# Editing an antibody Fv against a peroxiredoxin from Alicyclobacillaceae

Target peroxiredoxin: MEMNVKTTWQGKRHFLSQGPSGYQVSMDAKEEAGGEDKGNRPMELLLMGLTGCTGIDIAMIIERMRLPMTGMHIDAQGTRREEHPQAFTEITLTYHIDGDIPPAKAWRAIHLSEEKYCSASASLNAKIIPQLVLNGQSMPEEQEESLNG

Starting Fv (heavy chain H: and light chain L:, each numbered sequentially; unprefixed residues are the target's): VH: DVQLQESGPSLVKPSQTLSLTCSVTGDSVDNALWSWIRKFPGNRLEYMGYVDIDGDTYYNPSLKSRISITRDTSKNQYYLDLNSVTTEDTATYYCANYSFEYWGQGTLVTVSA VL: DIVLTQSPATLSVTPGNSVSLSCRASQSVSNYLHWYQQKSHESPRLLIKAASIRASGIPSRFSGSGSGTDFTLSINSVETEDFGMYFCQQLLKQPDTFGGGTKLEIK

This is the structural model for those sequences.
């Protein structure tokens, strides 16, 4: 399968990008870097793509488990290299899920996204570290089968 | 598209085990929650139970000591066993997917001597 | 178990007229309420999910409303193919439960 995106220079550091869905994304740099601050920074979009991809997976999987999710948001925190290219080396994804959902099932959805479904995480070199907050309460992962995992 | 089809005997004697198979195409039995529902004469519907993505089960408390729901992922099938049946278990049995958008056509099982 | 009470038990209507069917829950089910149509010798057909969302392929003459304990299925301009049984189902608390049904028949 092939996916094509066109990103077109608009002047200075401003770009408009469009994919096959027909929706556009604006990218720009800060004024200090010669831009006009007319859009997202490119590295932000990698995190946005990652959280969107896994968010769609979680919503699908929880629905397929017939679990009553009432809300979700995902915070991403990426650590970048100090040297160029300043790629993400580690990304922590904190999944905030609301609803009458057993913690083990919420974790199962996260693992299915990570291991099976999320194309964005599979396309990045960064180490992805998931965390779960269920109904406002942090829920550590309780697995003993992977000692060095 | 997802399709479900029930199969099994149409006549079962009292005290025996009613065993039904649901064959699934267009989705995987280990990729969602799958349900059994029955409809009694007189149009009363009863949710019987499910098997989920992890193979965990839920059984309606009205049936819990008699019901077993299992699956075989290699055949893409899931099963209903209902033990110690009586004439009151005469019903049309349906399998359905997690969203209840897809149902089997139903199979009438009569419990009679 | 959450009891769903459907009324009326039978509703006679002339094709072209509009009708409303009621489903009342014994305790709040939020919006976790589905509506089904079932014709003789057929499996249930999902019409409305989550109280108000039409299922795929369902004509716009069907609509659902309500939340909590009181729910309504509305059929604008009933067609001859609409006659049959209608059921509600709650999915908030296990076991899922169904209403006793409303028979929609030609007047």
């Amino acid at each position: 399968m092939e996916m094509n995106v066109k990103t077109t220079w608009q002047g200075k550091r401003h770009f408009l990008s469009q994919g096959p869905s027909g929706y556009q994304v604006s990218m720009d740099a800060k004024e200090e870097a010669g831009g006009e601050d007319k859009g997202n920074r490119p590295m932000e979009l990698l995190l946005m793509g990652l959280t969107g991809c896994t968010g769609i997976d979680i919503a699908m999987i929880i629905e397929r488990m017939r679990l009553p999710m009432t809300g979700m948001h995902i915070d991403a925190q990426g650590t970048r290299r100090e040297e160029h290219p300043q790629a993400f080396t580690e990304i922590t994804l904190t999944y905030h899920i609301d609803g009458d959902i057993p913690p083990a099932k919420a974790w199962r959805a996260i693992h299915l996204s990570e291991e099976k479904y999320c194309s964005a995480s599979a396309s990045l070199n960064a180490k992805i570290i998931p965390q779960l907050v269920l109904n406002g309460q942090s829920m550590p992962e309780e697995q003993e089968e992977s000692l060095n995992g | 598209d997802v399709q479900l089809q029930e199969s099994g005997p149409s006549l079962v004697k009292p005290s025996q085990t009613l065993s039904l198979t649901c064959s699934v195409t267009g989705d995987s039995v280990d990729n969602a929650l799958w349900s059994w529902i029955r409809k009694f004469p007189g149009n009363r519907l009863e949710y019987m139970g499910y098997v989920d993505i992890d193979g965990d089960t839920y059984y309606n408390p009205s049936l819990k000591s008699r019901i077993s729901i299992t699956r075989d992922t290699s055949k893409n099938q899931y099963y209903l066993d209902l033990n110690s049946v009586t004439t009151e278990d005469t019903a049309t049995y349906y399998c359905a997917n997690y969203s209840f958008e897809y149902w089997g056509q139903g199979t009438l099982v009569t419990v009679s001597a | 178990d959450i009891v769903l009470t459907q009324s009326p038990a039978t509703l006679s209507v002339t094709p072209g007229n509009s009708v409303s069917l009621s489903c009342r829950a014994s305790q709040s089910v939020s919006n976790y309420l589905h509506w089904y149509q079932q014709k003789s010798h057929e499996s249930p057909r999902l019409l409305i999910k989550a109280a108000s969302i039409r299922a795929s392929g369902i004509p716009s003459r069907f609509s659902g409303s309500g939340s909590g304990t009181d729910f309504t299925l509305s059929i604008n301009s009933v067609e001859t193919e609409d006659f049959g049984m209608y059921f509600c189902q709650q999915l908030l608390k296990q076991p899922d439960t169904f209403g006793g049904g409303t028979k929609l028949e030609i007047k």

All structures and binding outcomes here were predicted by computation, not measured in an assay.

## Round 1

The first edits were H:L33R and L:Y32S. In CDR-H1, H:Leu33 formed a backbone-to-backbone hydrogen bond with target Arg64 and packed against Met65 and Arg66; in CDR-L1, L:Tyr32 rested on Pro68.

Predicted binding was reduced, and the starting Fv remained the working design. No reliable bound arrangement emerged. A new positive charge near two target arginines may have been repelled, although the lost aromatic ring could also have mattered.

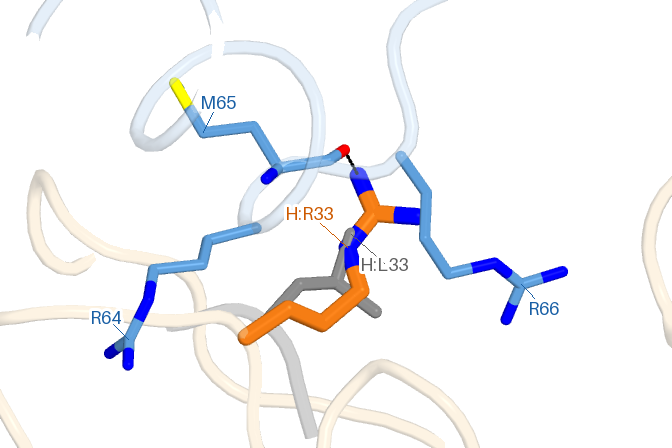
H:L33R near target Arg64, Met65 and Arg66, with the old side chain gray, the new one orange and target residues blue. Only one of the repeated predictions is pictured each time, with dashes for its possible hydrogen bonds; the text follows the consensus of the predictions, so the two can differ.

## Round 2

H:L33A shortened the same leucine, while H:I53L changed a CDR-H2 residue that lay against Met65.

The pair improved predicted binding and was carried forward. H:Ala33 kept the leucine's contacts, and H:Leu53 still met Met65. Framework residue H:Tyr47 now packed against Arg66, and L:Tyr32 gained a hydrogen bond to the Met69 backbone. Less bulk may have let the Fv settle closer, but neither edit was tested alone.

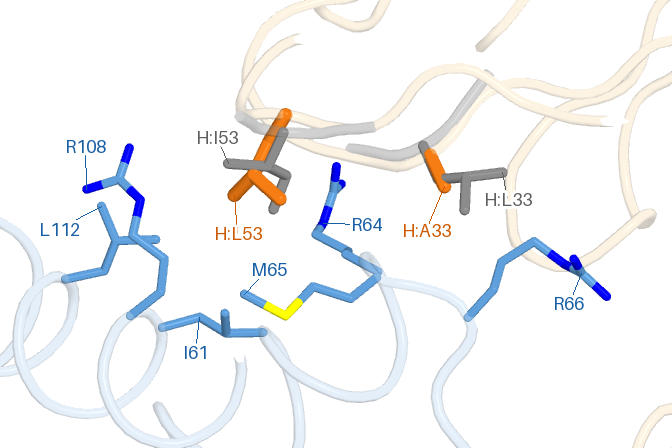
H:L33A and H:I53L with target Ile61, Arg64, Met65, Arg66, Arg108 and Leu112.

## Round 3

H:A33D put a carboxylate where alanine contacted Arg64, Met65 and Arg66. L:Y32L replaced the tyrosine that touched Pro68 and Met69.

Predicted binding was greatly reduced, so both edits were discarded. The complex could not be modelled with confidence. Despite the nearby arginines, aspartate may have been costly to bury against Met65; the light-chain edit's share was unknown.

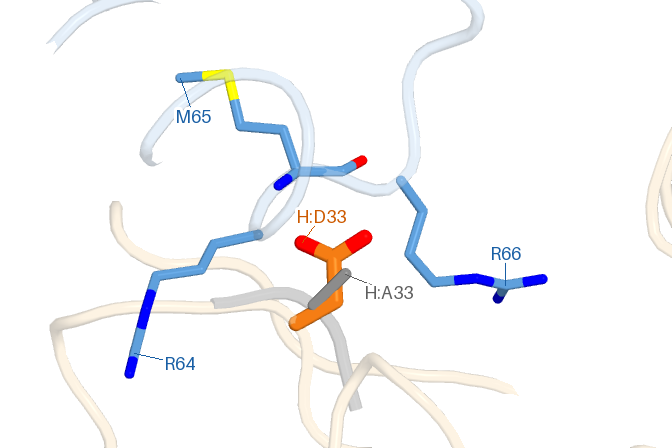
H:A33D beside target Arg64, Met65 and Arg66.

## Round 4

H:N31F replaced a CDR-H1 asparagine that hydrogen-bonded to Arg64 through both backbone and side chain. H:Y98F removed the hydroxyl from a CDR-H3 ring lying against Glu63 and Arg64.

Predicted binding was essentially unchanged, and the working design stood. H:Phe31 kept the backbone bond and packed against Met60, Arg64 and Tyr117, perhaps offsetting the lost side-chain bond. H:Phe98 retained the tyrosine's contacts, suggesting that the hydroxyl contributed little.

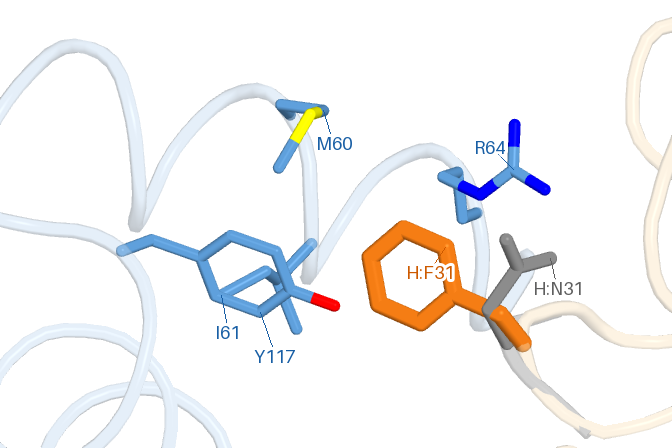
H:N31F among target Met60, Ile61, Arg64 and Tyr117.

## Round 5

L:Y32W enlarged the ring on Pro68, and L:D96S removed the CDR-L3 carboxylate that formed a salt bridge with Arg66.

A large reduction in predicted binding ruled out the pair. No dependable complex was obtained. Serine could not balance the arginine's charge, a plausible cause, though crowding by tryptophan was also possible.

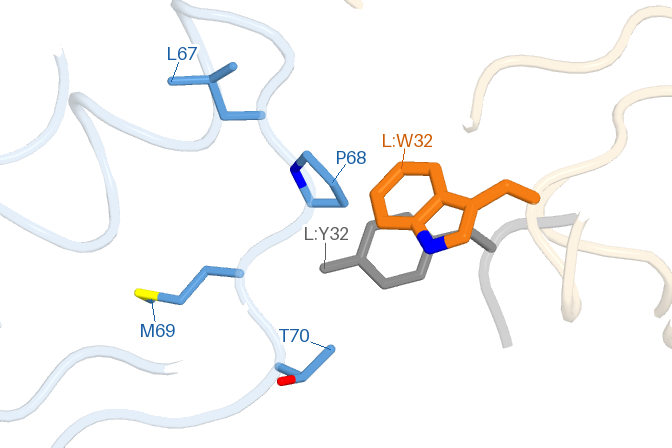
L:Y32W beside target Leu67, Pro68, Met69 and Thr70.

## Round 6

H:N31L replaced the asparagine bonded to Arg64, and L:Y32A removed the ring contacting Pro68 and Met69.

The edits left predicted binding about the same and were not kept. H:Leu31 preserved the backbone bond and reached Lys116. L:Ala32 made no persistent contact, and H:Tyr47 stopped packing against Arg66. The light-chain ring thus appeared dispensable, unless the new leucine compensated for it.

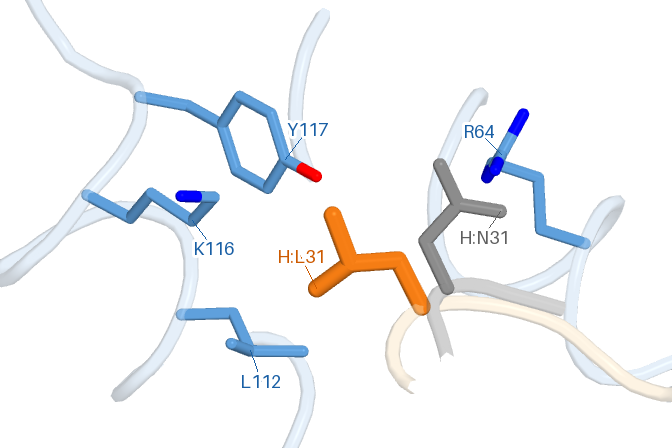
H:N31L with target Arg64, Leu112, Lys116 and Tyr117.

## Round 7

H:F100Y added a hydroxyl to the CDR-H3 ring packed against Arg66. L:D96E lengthened the acid paired with that same arginine.

Predicted binding was reduced, and the edits were dropped. Yet H:Tyr100 kept its packing and added a hydrogen bond to Arg66, L:Glu96 retained the salt bridge, and H:Tyr98 gained a backbone hydrogen bond to Arg66. These contacts did not explain the decline; the larger side chains may have strained the fit.

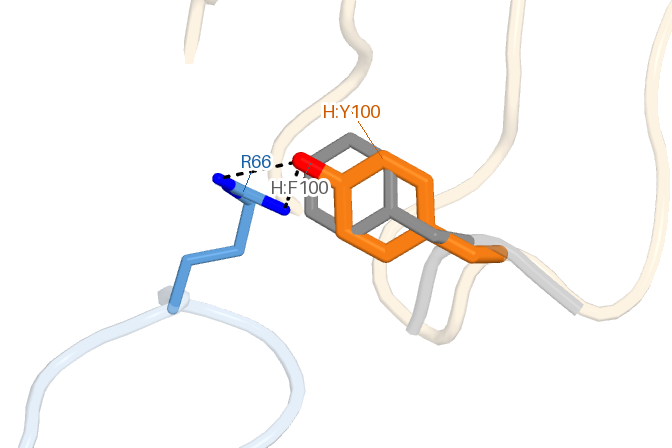
H:F100Y next to target Arg66.

## Round 8

H:S35V altered a CDR-H1 serine that only grazed Arg66. H:D56R reversed the charge of a CDR-H2 aspartate salt-bridged to Lys105.

This variant showed sharply reduced predicted binding and was set aside. Its placement on the target was uncertain. Turning attraction to Lys105 into repulsion was the likeliest reason, although the branched valine may have contributed.

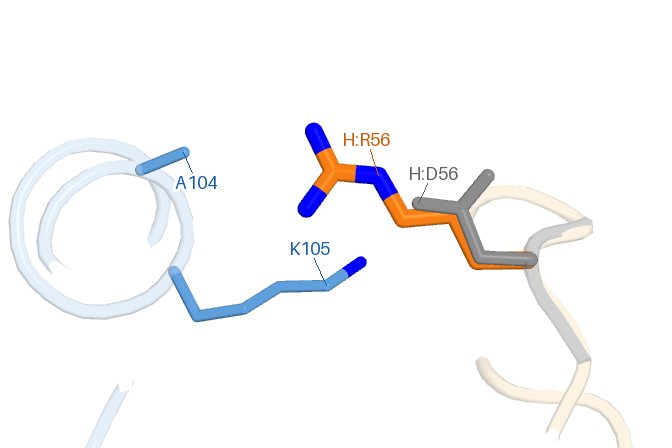
H:D56R near target Ala104 and Lys105, with the variant laid onto the earlier design's pose.

## Round 9

H:D52E extended another CDR-H2 acid paired with Lys105, while L:Y32S removed the ring at Pro68 and Met69.

With predicted binding reduced, the working design stayed in place. H:Glu52 kept the salt bridge, but L:Ser32 had no lasting contact. H:Ala33 lost its packing against Met65, as did H:Tyr47 against Arg66. Because ring removal had been tolerated in round 6, the longer acid may have displaced the loop, though serine was not cleared of blame.

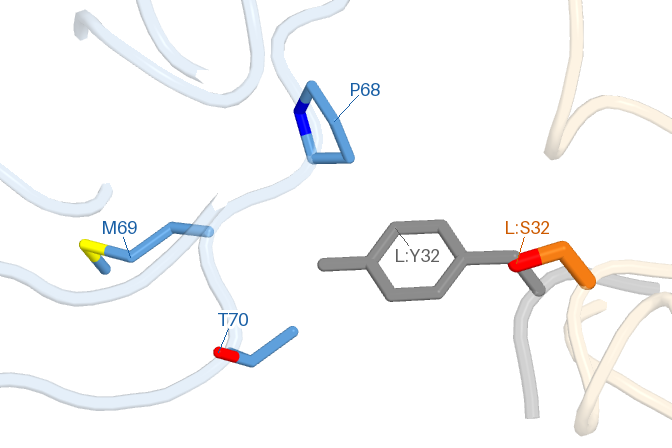
L:Y32S beside target Pro68, Met69 and Thr70.

## Round 10

H:D56V and L:D96N neutralized two aspartates, which formed salt bridges with Lys105 and Arg66, respectively.

Predicted binding was heavily reduced, and neither edit was retained. No convincing bound arrangement was found. Asparagine resembles aspartate in shape but lacks its charge, and valine offers neither charge nor side-chain hydrogen bonds. At least one of these ion pairs probably mattered.

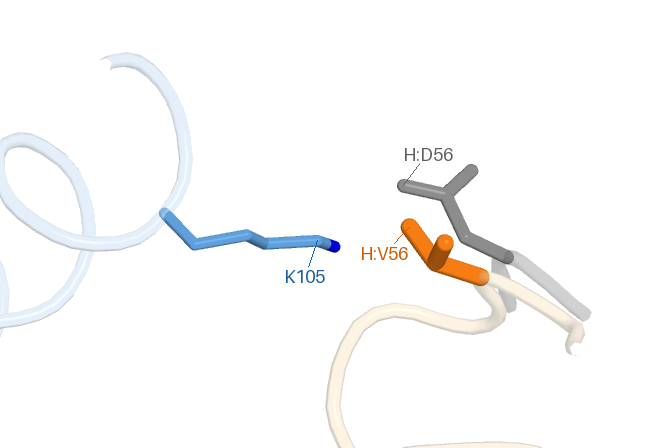
H:D56V near target Lys105, with the variant laid onto the earlier design's pose.

## Round 11

L:S30L replaced a CDR-L1 serine with no regular target contact. L:Y32F removed the hydroxyl from the tyrosine that packed on Pro68 and hydrogen-bonded to the Met69 backbone.

Predicted binding was improved, and this variant became the working design. L:Phe32 gave up the hydrogen bond but packed against both Pro68 and Thr70, while L:Leu30 brushed Thr70. Nonpolar contact seemed to suit this patch, although the credit could not be divided between the edits.

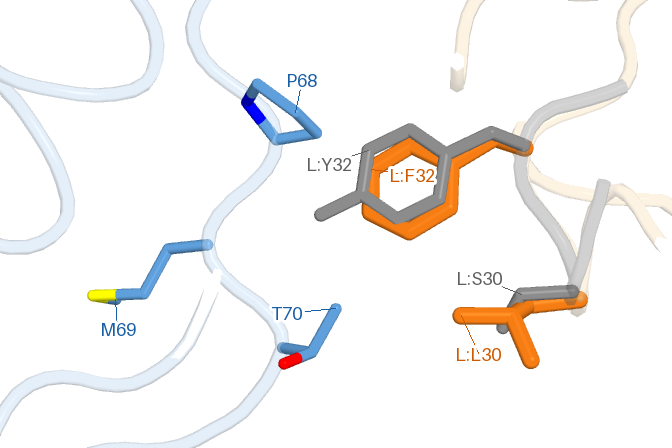
L:Y32F and L:S30L with target Pro68, Met69 and Thr70.

## Round 12

H:N31E placed an acid at the position hydrogen-bonded to Arg64. L:I53T changed a CDR-L2 residue that did not consistently touch the target.

Predicted binding remained much as before, and the edits were not adopted. H:Glu31 kept only the backbone bond, forming no salt bridge, and L:Thr53 remained out of contact. H:Asn31 had now tolerated three different replacements, probably because each preserved that backbone bond.

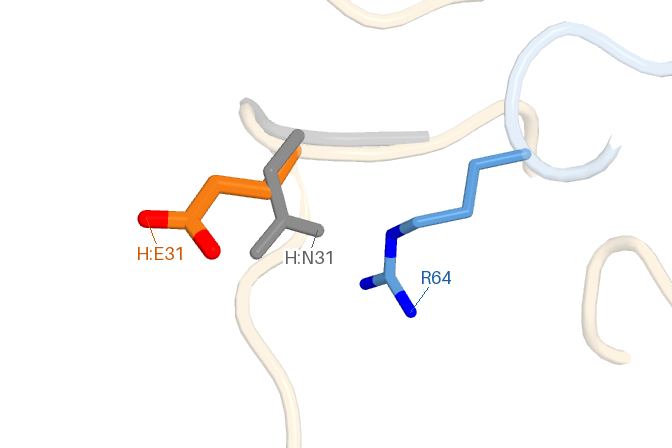
H:N31E next to target Arg64.

## Round 13

H:D54L replaced the CDR-H2 aspartate that formed salt bridges with Lys105 and Arg108 and also packed against the latter. L:L30K put a charge on the residue brushing Thr70.

The variant was rejected, its predicted binding greatly reduced. H:Leu54 packed against both basic residues, and L:Lys30 against Thr70. Packing apparently could not substitute for two salt bridges, though the lysine's effect was not isolated.

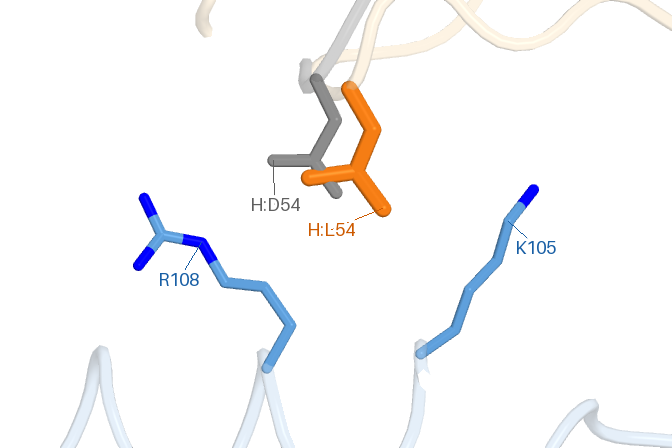
H:D54L with target Lys105 and Arg108.

## Round 14

H:D27R reversed the charge of a CDR-H1 aspartate salt-bridged to Arg64. L:L30P introduced proline where leucine lightly touched Thr70.

Reduced predicted binding left the working design as it was. Neither new residue held a target contact. H:Asn31 also lost both hydrogen bonds to Arg64, and H:Ala33 its packing against Met65. The aspartate may have held Arg64 in place for its neighbors, while proline could have distorted CDR-L1.

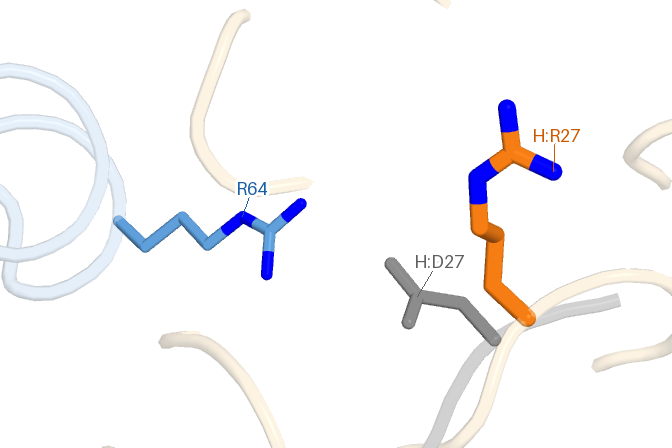
H:D27R near target Arg64.

## Round 15

H:A33K lengthened and charged the residue contacting Arg64, Met65 and Arg66. H:D54N neutralized the acid shared by Lys105 and Arg108.

Predicted binding was steeply reduced, and the pair was discarded. The Fv could not be placed with confidence. Both edits made it more positive opposite basic target residues, and either could have been responsible.

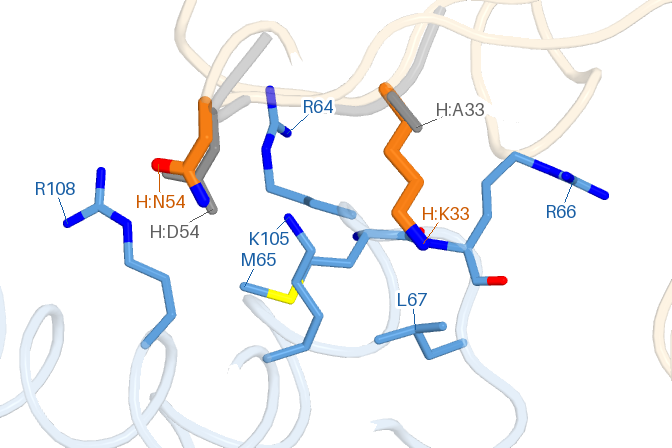
H:A33K and H:D54N with target Arg64, Met65, Arg66, Leu67, Lys105 and Arg108, the variant laid onto the earlier design's pose.

## The final design and what the predictions favor

The best design came from round 11 and carried H:L33A, H:I53L, L:S30L and L:Y32F. Its predicted binding was greatly improved over the start, although the modelled interface was only moderately confident.

Final Fv: VH: DVQLQESGPSLVKPSQTLSLTCSVTGDSVDNAAWSWIRKFPGNRLEYMGYVDLDGDTYYNPSLKSRISITRDTSKNQYYLDLNSVTTEDTATYYCANYSFEYWGQGTLVTVSA VL: DIVLTQSPATLSVTPGNSVSLSCRASQSVLNFLHWYQQKSHESPRLLIKAASIRASGIPSRFSGSGSGTDFTLSINSVETEDFGMYFCQQLLKQPDTFGGGTKLEIK

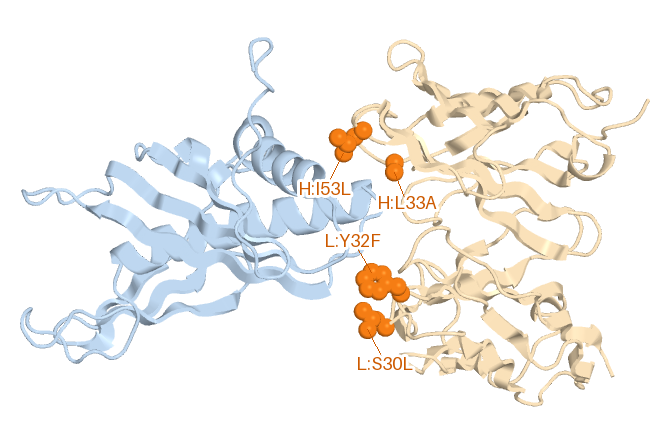
The whole final complex, with the target pale blue, the binder pale orange and side chains that differ from the start as orange spheres.

Since edits always came in pairs, preferences at single positions remained inferences. Above all, the predictions favored acids facing the target's basic residues: H:Asp27 at helical Arg64, L:Asp96 at loop residue Arg66, and H:Asp52, H:Asp54 and H:Asp56 at helical Lys105, with H:Asp54 also reaching Arg108.

Between these charges, they favored a small, uncharged H:Ala33, bonded through its backbone to Arg64, and a nonpolar H:Leu53 against Met65 and Arg108. The rings of H:Tyr47, H:Tyr98 and H:Phe100 packed around Arg66, with H:Tyr98 also covering Glu63 and Arg64. At Pro68 and Thr70, the preferred combination was L:Phe32 with L:Leu30 nearby. The side chain of H:Asn31 could vary.

The changes to avoid were those that accompanied reduced predicted binding: neutralizing or reversing the interface aspartates, lengthening H:Asp52 or L:Asp96 to glutamate, and placing a charge of either sign in the position of H:Ala33.